Shaping an antibody Fv against the bacterial UPF0235 protein D0433_08540

The target, UPF0235 protein D0433_08540: MSGKYIAVYVHPRARQRRIALRGENRYEVWVPEAPADGAANKAVQRLLAEALTVAPSRLALIRGHTSRKKVFQLMSA

The starting Fv: VH: QVQLQQSGPELVKPGASVKMSCKASGYDITGYSIGWVKQRTGQGLEWIGEIAPKLNRAYYNEKFKDKATLTADKSSNTAYMQLSSLTSEDSAVYFCARYYISFDRSEFYWGQGTTVTVSS VL: DIELTQSPASLSASVGETVTITCRASGNIDDNLAWYQQKQGKSPQLLVYKASNLADGVPSRFSGSGSGTQYSLKINSLQPEDFGSYYCQHLYGEPPFTFGGGTKLEIK

Backbone model:
């Protein structure tokens, strides 16, 4: 199960926090945080963790730190 | 092969509730959000809301938040919409749809529609 | 909410003519616009996605164009099977993902 990858398309500066399913391991996410300097990235991680019912520390952003198209890795124990 | 098969027509009285179904085949509904659309006879299309079945989260057009309730059942691969406190304004065809705006393309699948007729 | 103003509301044209239907958004939708054809009594059928991409199986006489807030659907060399209703829908940003008011295309 190592290396499970989750693709996320992010809409920063959204009016409300929202998440939608766009396929297996594919999500579209809206967060009110600004796109700069990791604020949106942290908000996306937390929302995705909540939706997947995992601790946020199990989700590592591995691609797209400055892009709307992001990839997270779900780390197993 | 992706198909959305909706339940049959409903004839109901004012003040009642109705629950319609949208059964998915050719894919697992937990992988995609499903939207719902209203069309009154001879009129345009209105977006009602969508549900993310895996996440048990529904999002509504403000106009419909006190009218419609969206649910899904993973074991039967079926999404549902319940309409409450029916009036003649609720007489319409209701569509379920799976739409997806990907990074490179969009995919759209529509059910055949469920006709609801509200009459005294 | 983003509103879509679709025009004309109705249109009569002859087989072989070229027609254009327009859809104006109240705010930028960044090409996130779909066009649908709907025959009476049927569900909508996708014609164009992302403003200008033809859906699979759609004849090349259909084309979508535009950007920002202004979008168009063009039908070249109108065929008898093209009459029906046409709708635009935006899929941009936050819901609701609203539709245009529709265009009823009738054969003269």
């Amino acid at each position: 199960m190592s290396g499970k990858y989750i693709a996320v398309y992010v809409h920063p500066r959204a009016r409300q926090r929202r998440i939608a399913l766009r396929g297996e391991n594919r999500y579209e996410v809206w967060v009110p945080e600004a796109p700069a300097d990791g604020a949106a990235n942290k908000a996306v991680q937390r929302l995705l963790a909540e939706a997947l019912t995992v601790a946020p520390s199990r989700l590592a952003l591995i691609r797209g730190h400055t892009s709307r198209k992001k990839v997270f890795q779900l780390m197993s124990a | 092969q992706v198909q959305l098969q909706q339940s049959g027509p409903e004839l109901v009285k004012p003040g009642a509730s109705v629950k319609m179904s949208c059964k998915a085949s050719g894919y697992d509904i937990t992988g995609y959000s499903i939207g719902w659309v209203k069309q009154r006879t001879g009129q345009g299309l209105e977006w009602i809301g969508e549900i993310a079945p895996k996440l048990n989260r529904a999002y509504y057009n403000e106009k419909f938040k006190d009218k419609a309730t969206l649910t899904a059942d993973k074991s039967s691969n079926t999404a549902y919409m319940q309409l409450s406190s029916l009036t003649s304004e609720d007489s319409a065809v209701y569509f379920c749809a799976r739409y997806y705006i990907s990074f490179d393309r969009s995919e759209f699948y529509w059910g055949q529609g469920t006709t609801v007729t509200v009459s005294s | 909410d983003i509103e879509l103003t679709q025009s004309p509301a109705s249109l009569s044209a002859s087989v072989g003519e070229t027609v254009t239907i327009t859809c104006r958004a109240s705010g930028n939708i960044d090409d996130n616009l779909a066009w649908y054809q709907q025959k009476q009594g049927k569900s909508p059928q996708l014609l164009v996605y992302k403003a200008s991409n033809l859906a699979d199986g759609v004849p090349s006489r259909f084309s979508g164009s535009g950007s920002g807030t202004q979008y168009s659907l063009k039908i070249n060399s109108l065929q008898p099977e093209d009459f029906g209703s046409y709708y635009c829908q935006h899929l941009y940003g936050e819901p609701p993902f609203t539709f245009g008011g529709g265009t009823k295309l009738e054969i003269k």

The site centers on the target's strand from Arg18 to Gly23, with neighboring strands carrying Tyr9, Arg26 and Trp30, a loop around Arg15, and a helix bearing Glu50 and Ala51. Antibody residues are marked VH or VL and numbered sequentially along each chain, and unmarked residues are the target's. All structures and outcomes here are computed, and only experiments could confirm them. Each mutant is compared with the template, the best design so far.

What happens when VH Asp104, which grazes Lys69, changes to Arg? The mutant ranks lower, and the model cannot place it with confidence. Putting a positive charge near a lysine is a plausible cause.

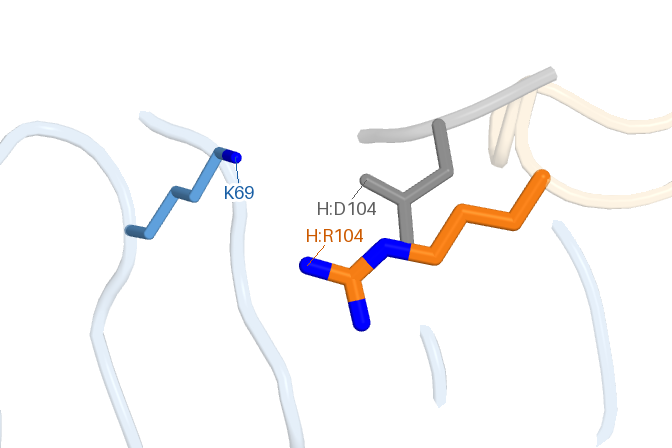
VH Asp104 to Arg beside Lys69, with the old side chain gray, the new one orange and target residues blue. In every panel, a dashed line is a polar contact in that particular model; the text follows the consensus of the predictions, so the two can differ.

How about VH Tyr32 to Arg, VH Tyr59 to Phe and VH Tyr100 to Asp together? VH Tyr32 rests on Arg22 and Gly23, and VH Tyr59 lies against Arg18 and hydrogen-bonds to the Ile19 backbone. VH Tyr100 leans on Arg22, hydrogen-bonding to its backbone and to Arg26. This mutant comes out behind in the prediction, without a reliable pose. Losing rings or hydroxyls could explain it, but the effects cannot be separated.

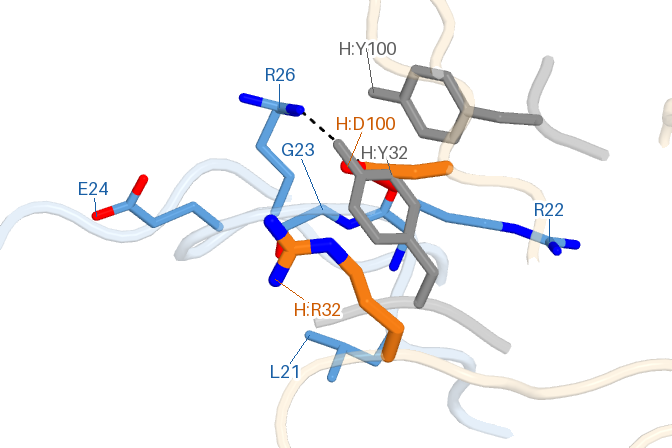
VH Tyr32 to Arg and VH Tyr100 to Asp near Arg22, Gly23 and Arg26.

What if VH Ala52 to Phe is paired with VL Glu94 to Tyr? The alanine touches Leu21, while the glutamate sits against Ala14 and Arg15 and hydrogen-bonds to the Arg15 backbone. The pair ranks lower, and its placement is uncertain. Either ring may be too bulky, and an acid is also lost beside an arginine.

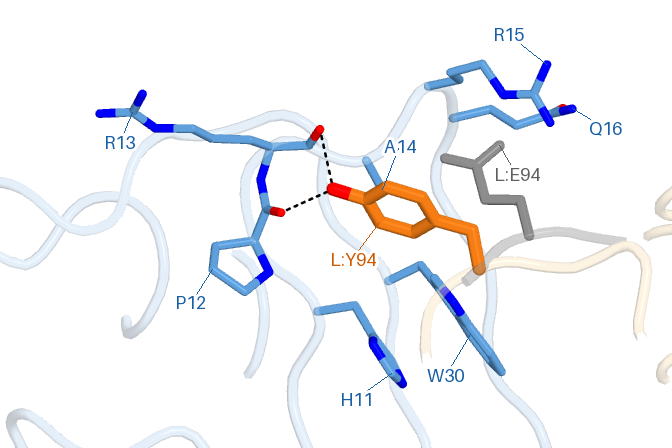
VL Glu94 to Tyr near Ala14, Arg15 and Gln16.

Does VH Arg57 to Lys make a difference? The arginine contacts Ile19 and forms a salt bridge with the target's Glu50. The prediction is about level, and the template stays. Lysine only brushes that glutamate, which suggests the full salt bridge is dispensable.

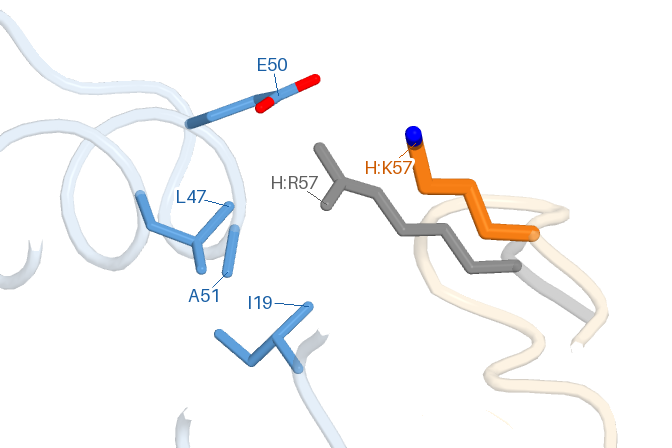
VH Arg57 to Lys near the target's Ile19 and Glu50.

What comes of VL Tyr92 to His with VL Phe97 to Tyr, where neither original keeps steady contact with the target? The mutant ranks higher and becomes the template. VL His92 still makes no lasting contact, VL Tyr97 lightly touches Arg22 and Trp30, and VH Glu50 loses a salt bridge with Arg18. These contacts do not clearly explain the gain.

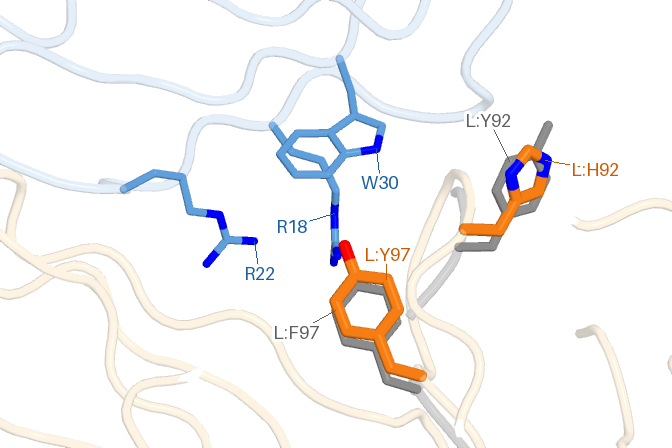
VL Phe97 to Tyr and VL Tyr92 to His, with Arg18, Arg22 and Trp30.

How does the Fv respond to VH Lys54 to Phe and VH Tyr100 to Arg? The lysine hydrogen-bonds to Tyr27, and the tyrosine lies against Arg22. The result falls far behind in the prediction, with no dependable pose. Phenylalanine cannot make that hydrogen bond, and the new arginine may repel Arg22, so either could be responsible.

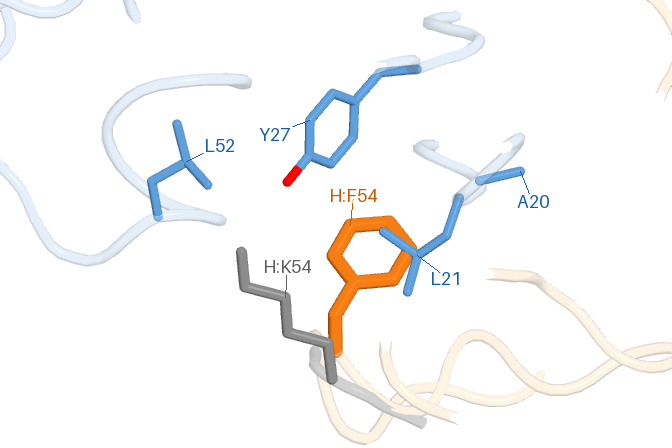
VH Lys54 to Phe near Leu21 and Tyr27, overlaid on the template's pose.

What does VH Tyr32 to Leu do on its own? The ring it replaces covers Arg22 and Gly23. This mutant ranks far lower and cannot be confidently positioned. A flat aromatic face probably fits that stretch of strand better than a branched side chain.

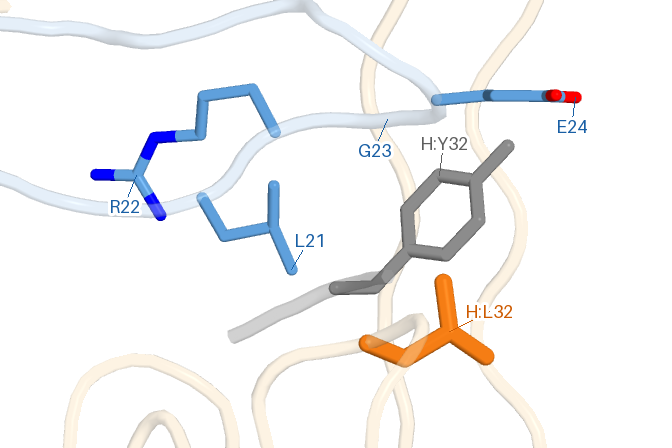
VH Tyr32 to Leu beside Arg22 and Gly23.

Where do VH Tyr99 to Phe, VH Ser102 to Thr and VH Phe108 to Tyr lead? VH Tyr99 just reaches Arg22, VH Ser102 skims Arg26, and VH Phe108 has no stable contact. The mutant comes out ahead in the prediction, and all three substitutions carry forward. VH Thr102 settles against Tyr9 and Glu28, neither new aromatic holds a contact, and VL Glu94 gains a hydrogen bond to the Gln16 backbone. Threonine's extra methyl may help, though this mutant cannot isolate it.

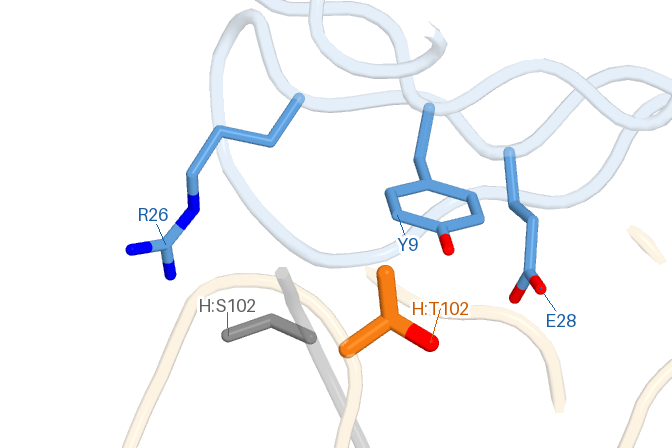
VH Ser102 to Thr near Tyr9, Arg26 and Glu28.

What follows from VL Gly93 to Leu, at a position whose backbone hydrogen-bonds to Trp30? The ranking drops far lower, and no convincing pose emerges. The loop may lack room for leucine, or may rely on a backbone shape that comes easily to glycine.

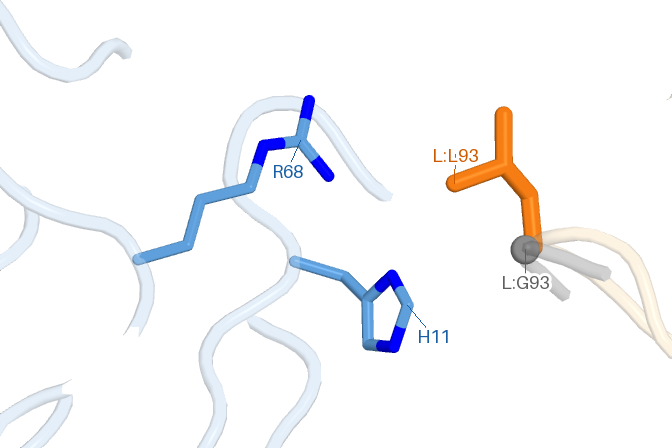
VL Gly93 to Leu near His11 and Arg68, overlaid on the template's pose.

And VH Tyr100 to Leu alone? Here the tyrosine presses against Arg22 and hydrogen-bonds to its backbone. Leucine comes out far behind in the prediction. It makes no steady contact, and VH Ile101 meets Arg22 instead. VH Thr102 loses Tyr9, and VH Phe103 loses Ala7 and Val8. The tyrosine seems to position the whole CDR-H3 loop, consistent with the lower ranks of the mutants carrying Asp or Arg here.

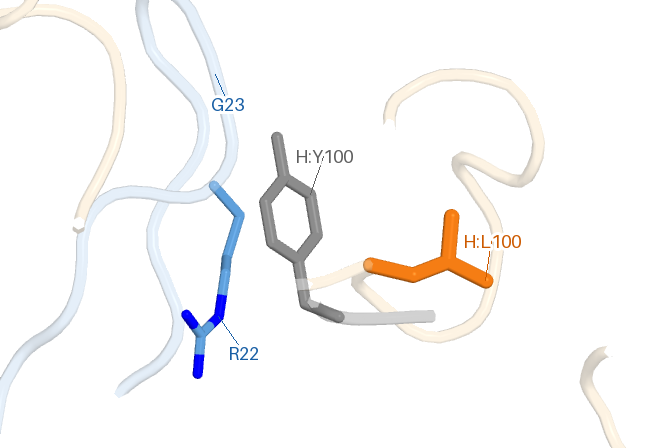
VH Tyr100 to Leu beside Arg22 and Gly23.

What is the combined effect of VH Leu55 to Ile, VH Thr102 to Ile and VL Gly93 to Ser? The leucine nestles among Ile19, Leu21 and Ala51, the threonine meets Tyr9 and Glu28, and the glycine bonds to Trp30. The mutant ranks lower. VH Ile55 loses Ile19, and VH Ile102 shifts to Arg22. VL Ser93 keeps the backbone bond, but VL Glu94 lets go of Gln16. Several small misfits may be adding up.

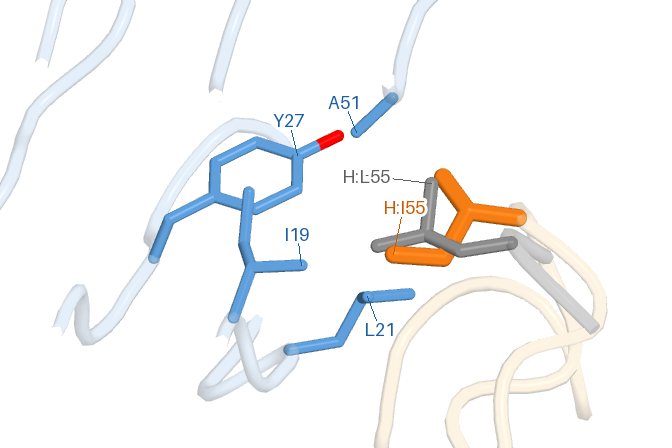
VH Leu55 to Ile among Ile19, Leu21 and Ala51.

What about reverting just VH Thr102 to Ser, at its spot against Tyr9 and Glu28? The reversion comes out behind in the prediction. Serine merely grazes Arg22, and VH Ala52 loses Leu21. This supports a share for threonine in the earlier gain, perhaps because its small branched shape helps seat the loop.

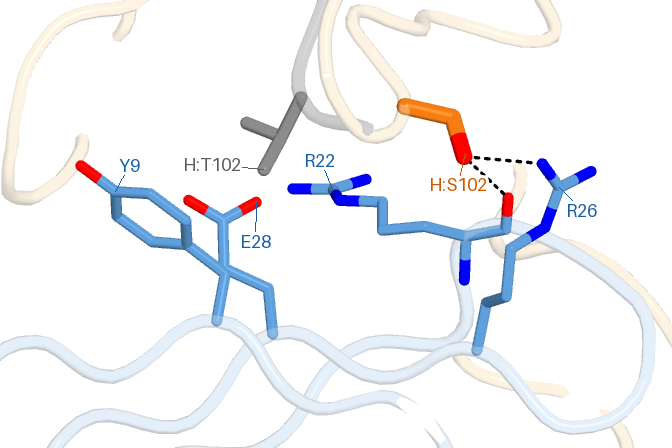
VH Thr102 to Ser near Tyr9, Arg22 and Glu28.

How do VH Ser33 to Ile, VH Glu50 to Leu and VL Glu94 to Gln fare? The serine hydrogen-bonds to the Leu21 backbone, and in this template VH Glu50 forms salt bridges with Arg18 and Arg22. VL Glu94 pairs with Arg15, bonds to the Arg15 and Gln16 backbones, and touches Ala14 and Trp30. The mutant ranks far lower, with its pose unresolved. Removing acids that face arginines is a likely cause, though losing the serine hydroxyl could matter too.

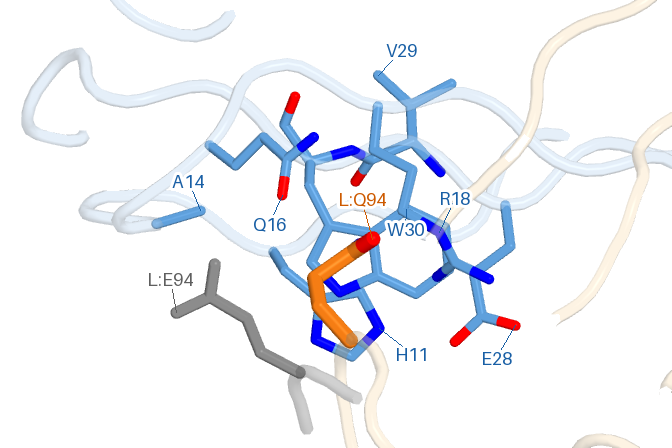
VL Glu94 to Gln near Ala14, Gln16 and Trp30, overlaid on the template's pose.

What results from VL Gly93 to Gln with VL Pro95 to Phe? The glycine bonds to Trp30, while the proline lies on Arg18 and its backbone bonds to Arg15. This pair lands far behind in the prediction. VL Gln93 keeps the Trp30 bond and reaches His11, and VL Phe95 keeps Arg18 but drops the Arg15 bond. VL Glu94 loses Gln16, VH Thr102 loses Tyr9, and VH Phe103 loses Ala7. Reshaping CDR-L3 may shift the whole Fv.

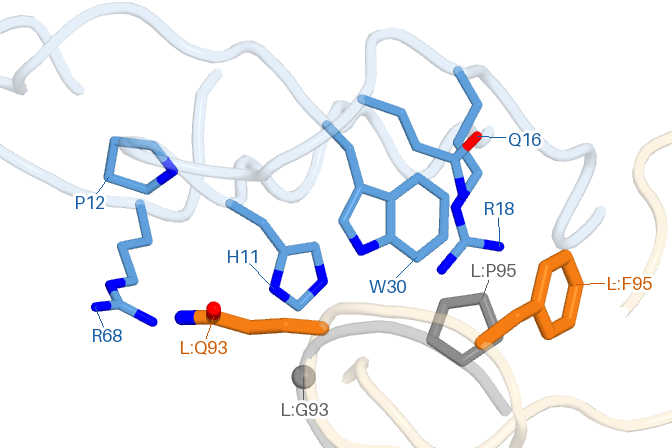
VL Gly93 to Gln and VL Pro95 to Phe near His11, Arg18 and Trp30.

What if VH Tyr59 to Val accompanies VH Phe103 to Thr? The tyrosine engages Arg18 and the Ile19 backbone, and the phenylalanine spreads across Ala7, Val8, Tyr9, Arg22, Arg26 and Tyr27. The mutant ranks far lower and finds no trustworthy pose. The smaller side chains probably cannot cover the same surface, though their separate costs are unknown.

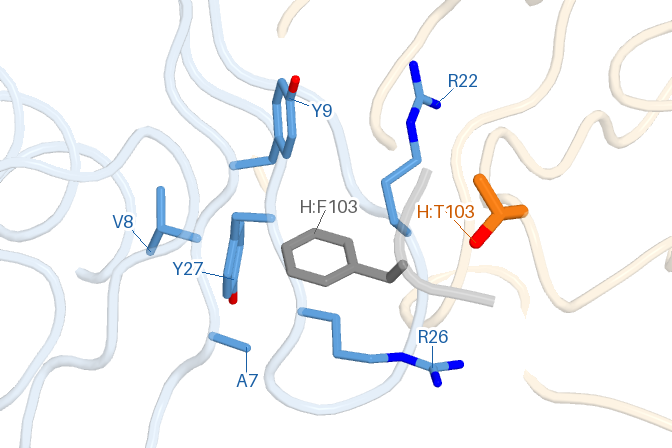
VH Phe103 to Thr near Ala7, Tyr9, Arg22 and Tyr27, overlaid on the template's pose.

Does VH Ser106 to Val matter, at a position with no steady hold on the target? It ranks higher and becomes the template. Valine makes no lasting contact either, and VH Thr102 loses Tyr9, so the contacts leave this gain unexplained.

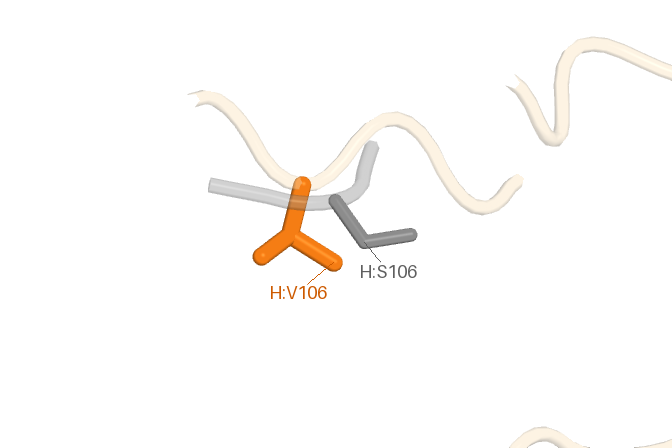
VH Ser106 to Val, with no target residue close enough to be drawn.

That mutant is the best overall. It carries VL Tyr92 to His, VL Phe97 to Tyr, VH Tyr99 to Phe, VH Ser102 to Thr, VH Phe108 to Tyr and VH Ser106 to Val. It ranks far higher than the starting Fv, with moderate confidence in its predicted interface.

The final sequence: VH: QVQLQQSGPELVKPGASVKMSCKASGYDITGYSIGWVKQRTGQGLEWIGEIAPKLNRAYYNEKFKDKATLTADKSSNTAYMQLSSLTSEDSAVYFCARFYITFDRVEYYWGQGTTVTVSS VL: DIELTQSPASLSASVGETVTITCRASGNIDDNLAWYQQKQGKSPQLLVYKASNLADGVPSRFSGSGSGTQYSLKINSLQPEDFGSYYCQHLHGEPPYTFGGGTKLEIK

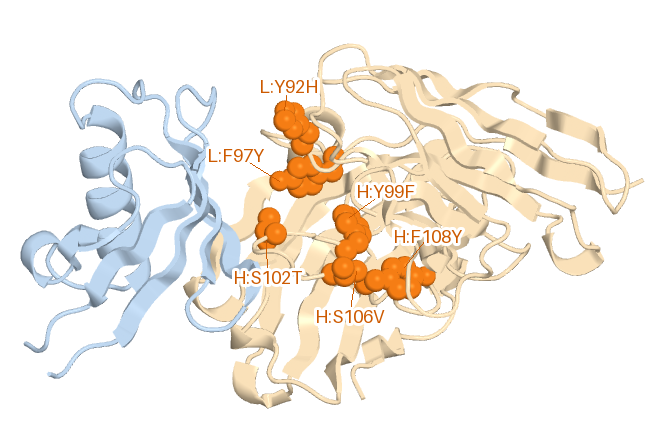
The final complex, with the target pale blue, the Fv pale orange and side chains that differ from the start as orange spheres.

So what does this target want? The predictions favor tyrosines at VH 32 and VH 100 against Arg22, and glycine at VL 93 beside Trp30. They prefer threonine to serine at VH 102, although it has no firm contact in the final model. VH 57 accepts Arg or Lys.

Other preferences rest on modelled contacts and combined substitutions, so they are less certain. VH Ser33 bonds to the Leu21 backbone, VH Leu55 sits between Ile19 and Ala51, VH Tyr59 and VL Pro95 meet Arg18, and VH Phe103 covers the strands around Tyr9. The acids VH Glu50 and VL Glu94 pair with Arg22 and Arg15.

The predictions argue against removing those contact aromatics, adding bulk at VL 93, or bringing more positive charge to this basic surface. The predicted gains come from modest substitutions at the edges of the interface that leave its main anchors in place.